The target was a protein from Flammeovirga containing a co-chaperone DjlA N-terminal domain. The site on it spanned helices and their adjoining loops, where a hydrophobic patch lay beside several charged side chains.

Target sequence: MNTLPKDLTILETFNFSADEKLSILRFSNMIAAADGKVHKGEITFMVDLIENLKLPISAPLEANNLSFDDVASTIKKMTINKKVLAFEIFKSMIESDNEVHEKEVKIFHKLRMMIDPKKNLNI

The binder was a 124-residue nanobody, numbered here sequentially rather than by an antibody scheme.

Starting sequence: QVQLQQSGGGLVQAGGSLRLSCAASGRTSSIFLLGWFRQAPGKEREFVGGIIPLFGVITYADSVRGRFTISRDDAKATVYLQMNSLKPEDTAVYYCATTTDLRNYDSAEKQDIWGQGTQVTVSS

Co-folded model of the target and the binder:
Amino acid sequence: MNTLPKDLTILETFNFSADEKLSILRFSNMIAAADGKVHKGEITFMVDLIENLKLPISAPLEANNLSFDDVASTIKKMTINKKVLAFEIFKSMIESDNEVHEKEVKIFHKLRMMIDPKKNLNI
Amino acid sequence: QVQLQQSGGGLVQAGGSLRLSCAASGRTSSIFLLGWFRQAPGKEREFVGGIIPLFGVITYADSVRGRFTISRDDAKATVYLQMNSLKPEDTAVYYCATTTDLRNYDSAEKQDIWGQGTQVTVSS
């Protein structure tokens, strides 16, 4: 099983729309900020994500306008394959500093339950 | 161009507190992050903590986590370092600095602009 931080280059093949990219970036940042303890691994992952999504470095400012509900709405409309990849990115963000934090997992599961309440996707 | 003006500092007894300020002027919209560094006599500059406004995050070196707090006042373009429970080993010249190199925000060699430095002395 690959680790998504090293395989972010596959993001180009999924042809995410601009709104989808900003939603992925926004939720990744929500994970990083969830417990108020941000480590270098999380910051490095965010920079890698911006680059692999082909976004300008200012993209986090634009993404900050998106609420949790905005993000959830956008992700809910994605194709199955896009949803699975987005959630692999979020899992990788949680694991980016080699520690798993309770508040990061909580916000991740909140989104997962909104997107796949019946657990029909392997996310 | 960006300029960083520091204030605060001085002499304080162990266990005490000090607050440092770093006021940015010029083209402050180009500041992607602002960090605090310190240099004790005979040592290299080391990262203390920093704020990355683009991501809305604040990070700290392990040696100061829980004792130091970074905050900002966007209207004044000023970042603060609140230092509590000070120890003699916190004695150093403190610098604020900024860089556009987000991956290397904690590296003294990768900072683009430095404040003038402020002495903090903690007596036992």

At the start, the binder's CDR2 loop covered much of the hydrophobic patch, CDR3 reached the target's K40, D48 and E51, and CDR1 touched target I57. Each step mutated the working design, meaning the best one so far. All structures and binding outcomes here were computed predictions, not measurements.

## Step 1: Y105T

Modelling placed Y105T far below the starting design. In CDR3, Y105 had rested against target K40 and I43, and with threonine there was no reliable bound structure. Threonine was probably too short to cover the surface that the aromatic ring had covered.

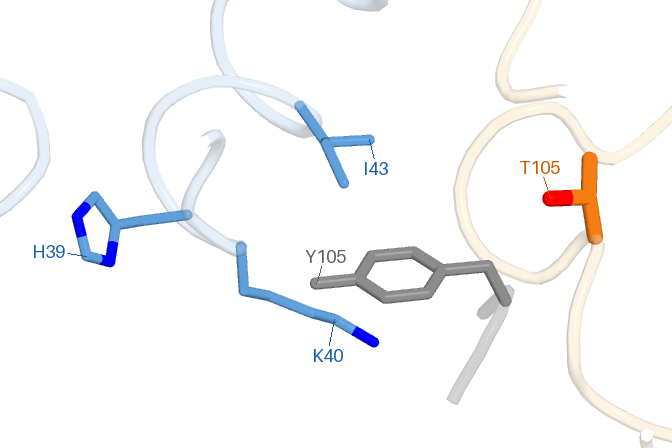
Y105T near target H39, K40 and I43, with the old side chain in gray, the new one in orange and target residues in blue. These views use one predicted model apiece and draw its polar contacts as dashes; a bond that most other predictions lack is treated as absent in the text.

## Step 2: L54A/R103L/Y105K

For the L54A/R103L/Y105K variant, predicted affinity declined sharply. Binder L54 had touched target I57 and L61, while binder R103 had formed salt bridges with target D48 and E51. Hydrophobic bulk, a paired charge and the Y105 ring all went at once, and no convincing complex emerged, so the blame could not be divided.

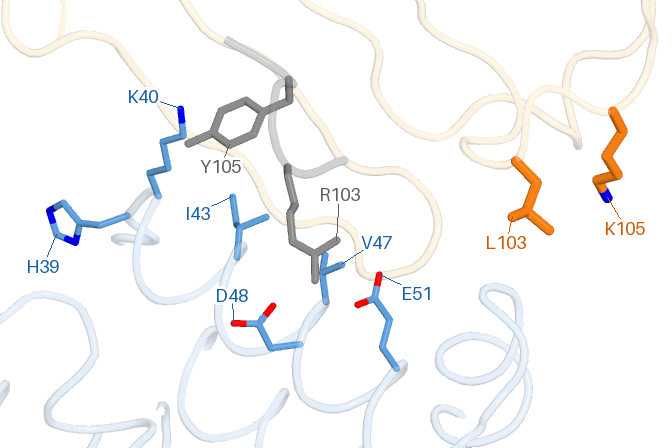
R103L and Y105K laid onto the earlier design's pose, near target K40, I43, V47, D48 and E51.

## Step 3: I52L/L54F/V57A

With I52L/L54F/V57A, predicted binding was about unchanged, and the starting design stayed. In CDR2, position 52 still met target I43 and position 57 still met target V38. The new F54 kept target L61 but exchanged target I57 for S58. All three side chains remained hydrophobic, which may explain the tolerance, though gains and losses could also have cancelled.

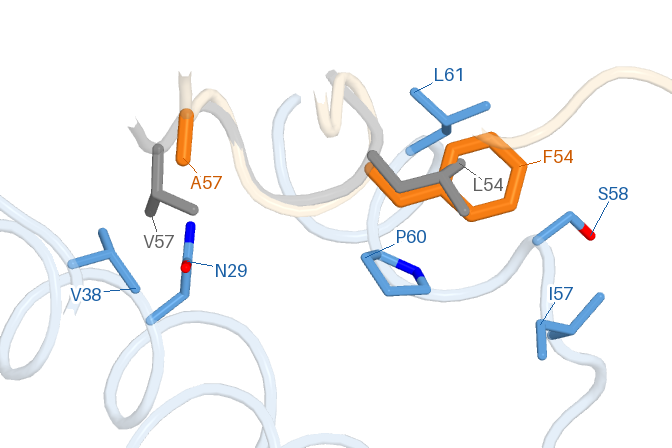
L54F and V57A with target V38, I57, S58, P60 and L61.

## Step 4: F32M/F55H/D106E

Applied to this binder, F32M/F55H/D106E was predicted to be highly detrimental. Binder F55 had nestled among target M46, V47, I50 and P60, binder F32 had touched target I57, and binder D106 had paired with target K40. The variant could not be placed with confidence. Polar histidine seemed a poor match for that hydrophobic pocket, but it was not tested alone.

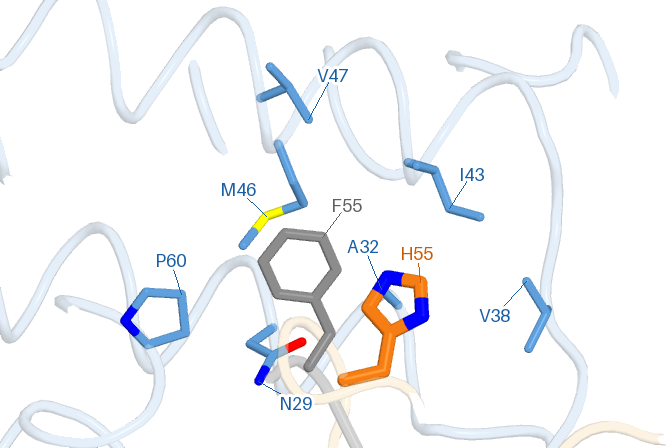
F55H among target N29, I43, M46, V47 and P60.

## Step 5: V57L

V57L sent predicted binding far up and was carried forward. Valine at this CDR2 position had reached only target V38, whereas leucine also reached A32 and A33. Its extra carbon probably let it cover nonpolar surface beside those small alanines. Elsewhere, binder T59 gained packing against target V38, and framework residue R65 gained a hydrogen bond to target H39.

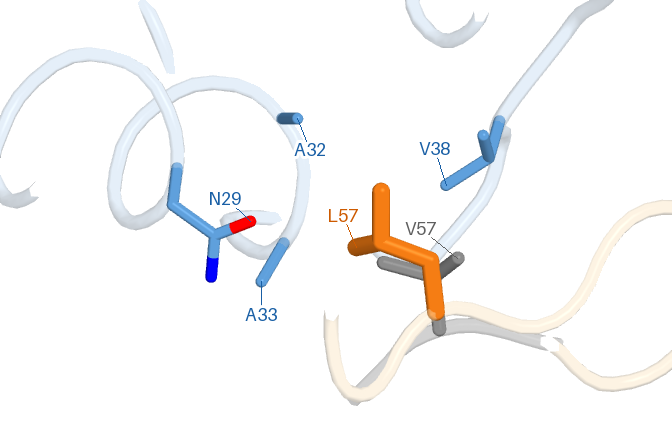
V57L beside target N29, A32, A33 and V38.

## Step 6: D106P

For the D106P variant, expected affinity fell far below that of the new working design. The CDR3 aspartate had lain against target K40 and formed a salt bridge with it, and proline gave no dependable binding arrangement. Proline has no charge and restricts the backbone, so it may have both cost the pairing and distorted the loop.

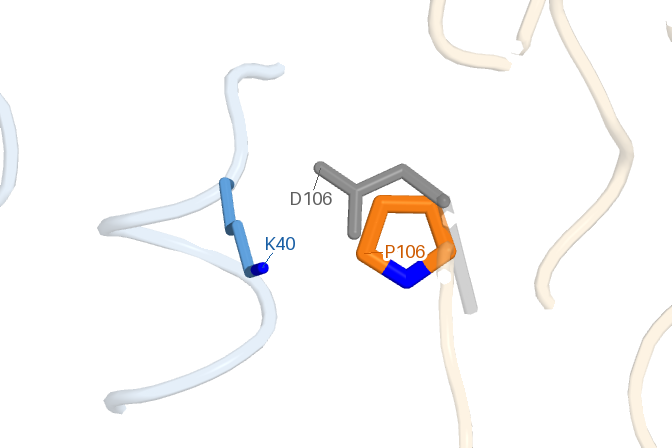
D106P laid onto the earlier design's pose, beside target K40.

## Step 7: Q111M

The prediction put Q111M below the working design. Neither glutamine nor methionine at this CDR3 position made lasting contact with the target, so the contacts did not explain the decline.

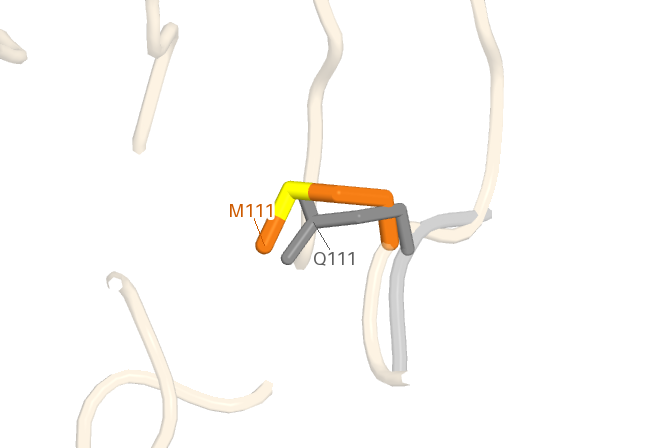
Q111M, with no target residue close enough to draw.

## Step 8: S29D/L57R/Q111M

For S29D/L57R/Q111M, computed affinity dropped steeply. Binder positions 29 and 111 had no steady partners before or after. R57 still touched target A33 and V38 and added hydrogen bonds to the backbone of target A32 and K37, while binder R103 picked up target T44.

However, binder T59 lost its hydrogen bond to the target's V38 backbone and its contact with I43, and binder R65 lost its bond to target H39. The long, charged arginine may have unsettled its neighbours, although Q111M had already been unfavorable alone. New hydrogen bonds did not guarantee a better design.

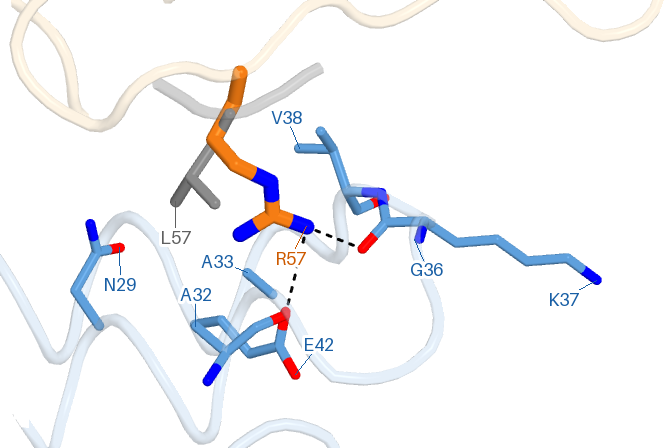
L57R near target A32, A33, G36, K37, V38 and E42.

## Step 9: F55S/I58L/R103Y

Relative to the working design, modelled binding deteriorated badly with F55S/I58L/R103Y. Serine removed the binder's F55 ring from its hydrophobic pocket, and tyrosine could not replace the R103 salt bridges to target D48 and E51. Binder I58 had only grazed target V38, which made the other two mutations the likelier causes, but there was no trustworthy structure to check.

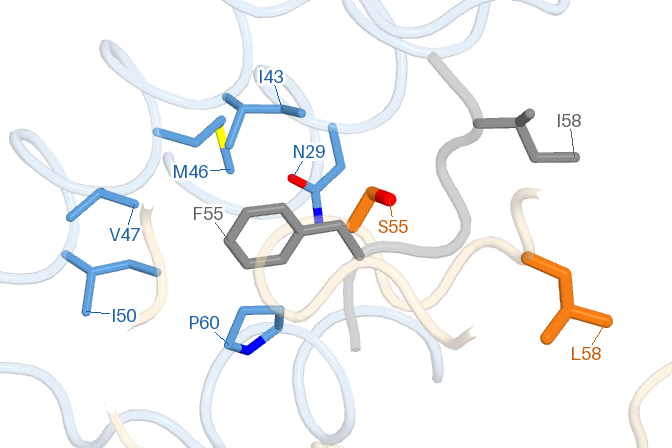
F55S and I58L with target I43, M46, V47, I50 and P60.

## Step 10: D101S

D101S was predicted to be very harmful to binding. Neither side chain at this CDR3 position held on to the target, yet binder F32, over in CDR1, lost its contact with target I57. The aspartate may have helped organize the binder's loops, though the contacts alone did not account for so large a loss.

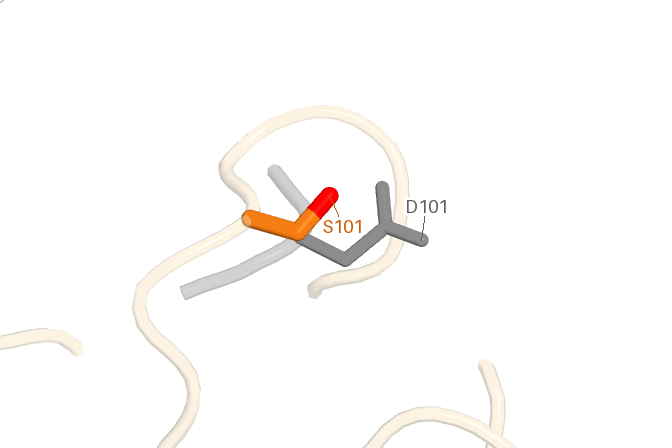
D101S, with no target residue near enough to show.

## Step 11: L102R/K110A/Q111M

L102R/K110A/Q111M moved predicted binding up, and all three CDR3 mutations joined V57L in the working design. L102 had touched only target V47, while R102 reached both V47 and I57. Arginine has a long aliphatic stem, which can lie along hydrophobic residues despite the charged tip.

Binder F32 also shifted from target I57 to I43 and V47. Binder positions 110 and 111 made no stable target contact, but this step alone could not assign the credit.

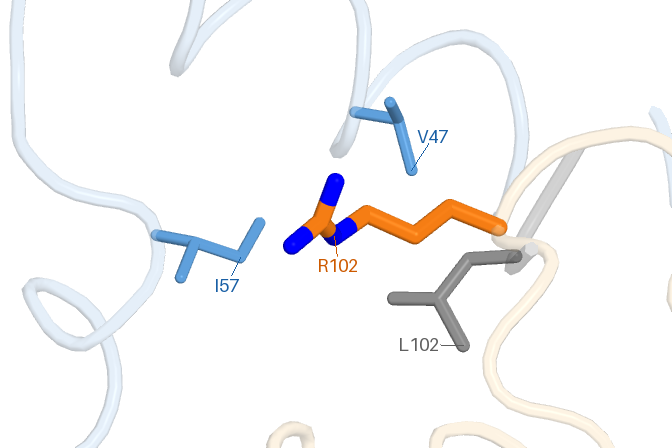
L102R beside target V47 and I57.

## Step 12: L54F

For the L54F variant, predicted affinity fell relative to the working design. Leucine and phenylalanine both met target I57, P60 and L61, so the contacts offered no clear reason. The rigid ring may have fitted this surface less comfortably. The same mutation had been part of a neutral result in step 3, but with different residues around it.

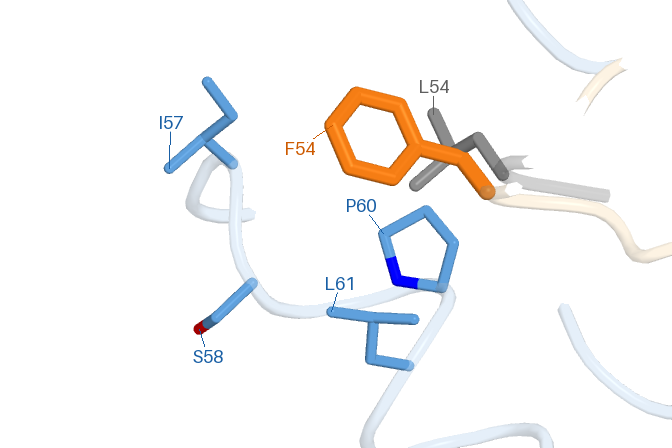
L54F against target I57, S58, P60 and L61.

## Step 13: L57H/I58L/Y105D

Modelling ranked L57H/I58L/Y105D far beneath the working design, with no credible complex. Histidine put a polar ring where binder L57 had met target A32, A33 and V38, and aspartate removed the Y105 ring from target K40 and I43. Binder I58 had merely brushed target G36 and V38. Lost nonpolar packing was a plausible cause, though no one mutation could be singled out.

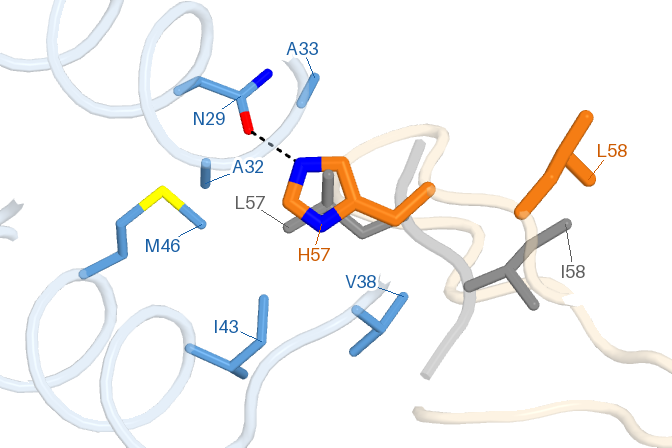
L57H and I58L near target A32, A33, V38 and I43.

## Step 14: D106Y

For D106Y, expected affinity declined greatly. The salt bridge to target K40 vanished, and tyrosine only skimmed target V38. Binder L57 lost target A32, binder T59 lost target I43, and binder R65 moved its hydrogen bond from target H39 to the G36 backbone. A new salt bridge from binder D62 to target K37 and a contact between binder F55 and target I43 apparently did not compensate.

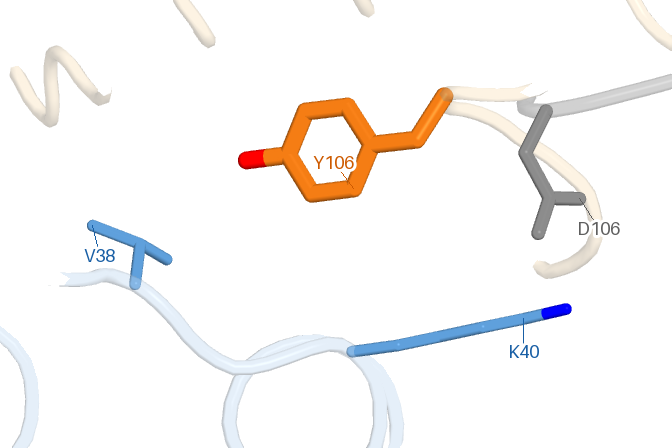
D106Y with target V38 and K40.

## Step 15: D106F

With D106F, computed binding weakened, though less than with tyrosine. Phenylalanine gave up target K40 and found no steady partner. The interface rearranged much as in step 14, except that binder L57 kept target A32 and binder R102 lost target V47. Proline, tyrosine and phenylalanine all lacked the negative charge, suggesting that the salt bridge mattered.

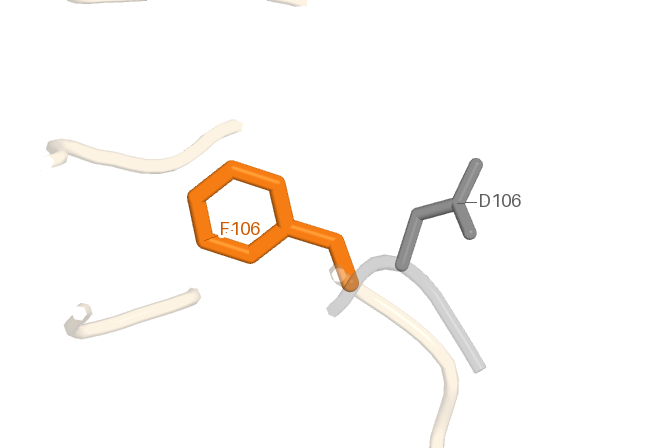
D106F, with the old binder laid onto the new pose and no target residue close enough to draw.

## Step 16: F55L/L57W/Y105R

Applied to the working design, F55L/L57W/Y105R was predicted to be severely detrimental, and no bound structure could be trusted. Leucine offered less bulk than F55 to the pocket around target M46 and I50. Tryptophan may have crowded target A32 and A33, and arginine replaced the Y105 ring with a positive charge near target K40. Any of these could have contributed.

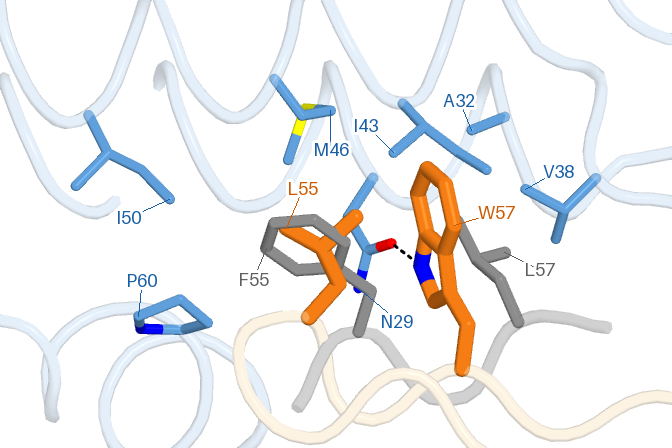
L57W and F55L among target A32, V38, M46, I50 and P60.

## Step 17: R102L

R102L took predicted binding down from the working design. The restored leucine touched target V47 but not I57. Binder F32 returned from target I43 and V47 to I57, and binder L54 lost target I57, although binder Y105 gained a hydrogen bond to the target's K40 backbone. Because A110 and M111 stayed in place, this reversal isolated a benefit from R102, probably through its reach and its effect on neighbouring side chains.

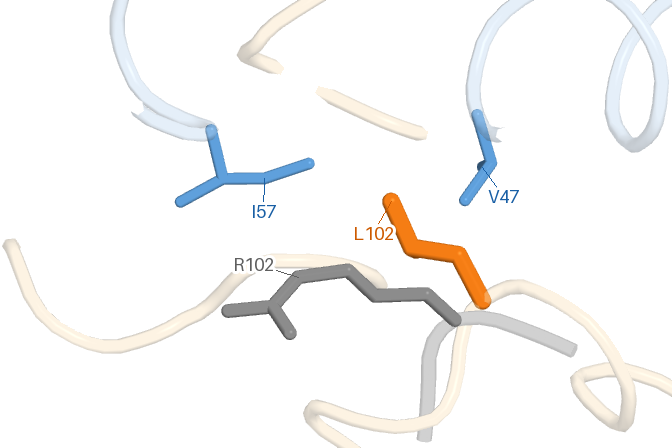
R102L beside target V47 and I57.

## Step 18: S29D

For the S29D variant, predicted affinity rose, and the mutation was kept. Neither serine nor aspartate at this CDR1 position contacted the target consistently, so the contacts left the gain unexplained. S29D had also been part of the steep loss in step 8, a reminder that a poor combination can contain a useful mutation.

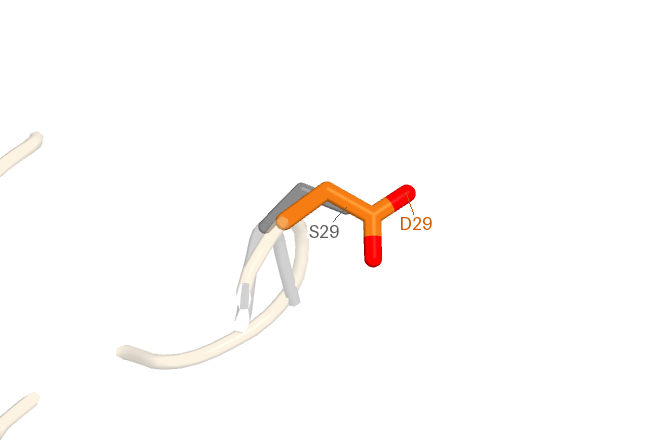
S29D, with no target residue near enough to show.

## The final design

The best design overall was S29D/V57L/L102R/K110A/Q111M. It was predicted to bind far better than the starting nanobody, and its interface was modelled with confidence.

Final sequence: QVQLQQSGGGLVQAGGSLRLSCAASGRTDSIFLLGWFRQAPGKEREFVGGIIPLFGLITYADSVRGRFTISRDDAKATVYLQMNSLKPEDTAVYYCATTTDRRNYDSAEAMDIWGQGTQVTVSS

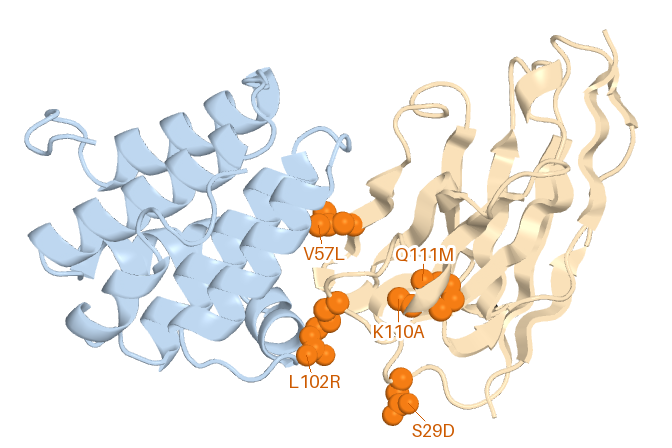
The whole final complex, with the target in pale blue, the binder in pale orange and side chains that differ from the start as orange spheres.

Against this target, the predictions favored a hydrophobic CDR2 with well-matched side chain sizes. Binder F55 filled the pocket formed by target M46, V47, I50 and P60, while its backbone bonded to target N29. Leucine at binder position 57 covered target A32, A33 and V38 better than valine, and leucine beat phenylalanine at position 54 when compared directly. Binder F32, I52 and T59 surrounded target I43, and T59 and R65 added hydrogen bonds.

In CDR3, the predictions favored complementary charge backed by packing: acidic D106 opposite target K40, basic R103 opposite target D48 and E51, aromatic Y105 over target K40 and I43, and long R102 across target V47 and I57. Away from direct contact, they preferred aspartate at binder positions 29 and 101.

They disfavored removing the charge at binder position 106 or the ring at 105. Every variant that replaced F55 or R103, or put a polar or very large residue at 57, also fared much worse, though that evidence came only from combined mutations.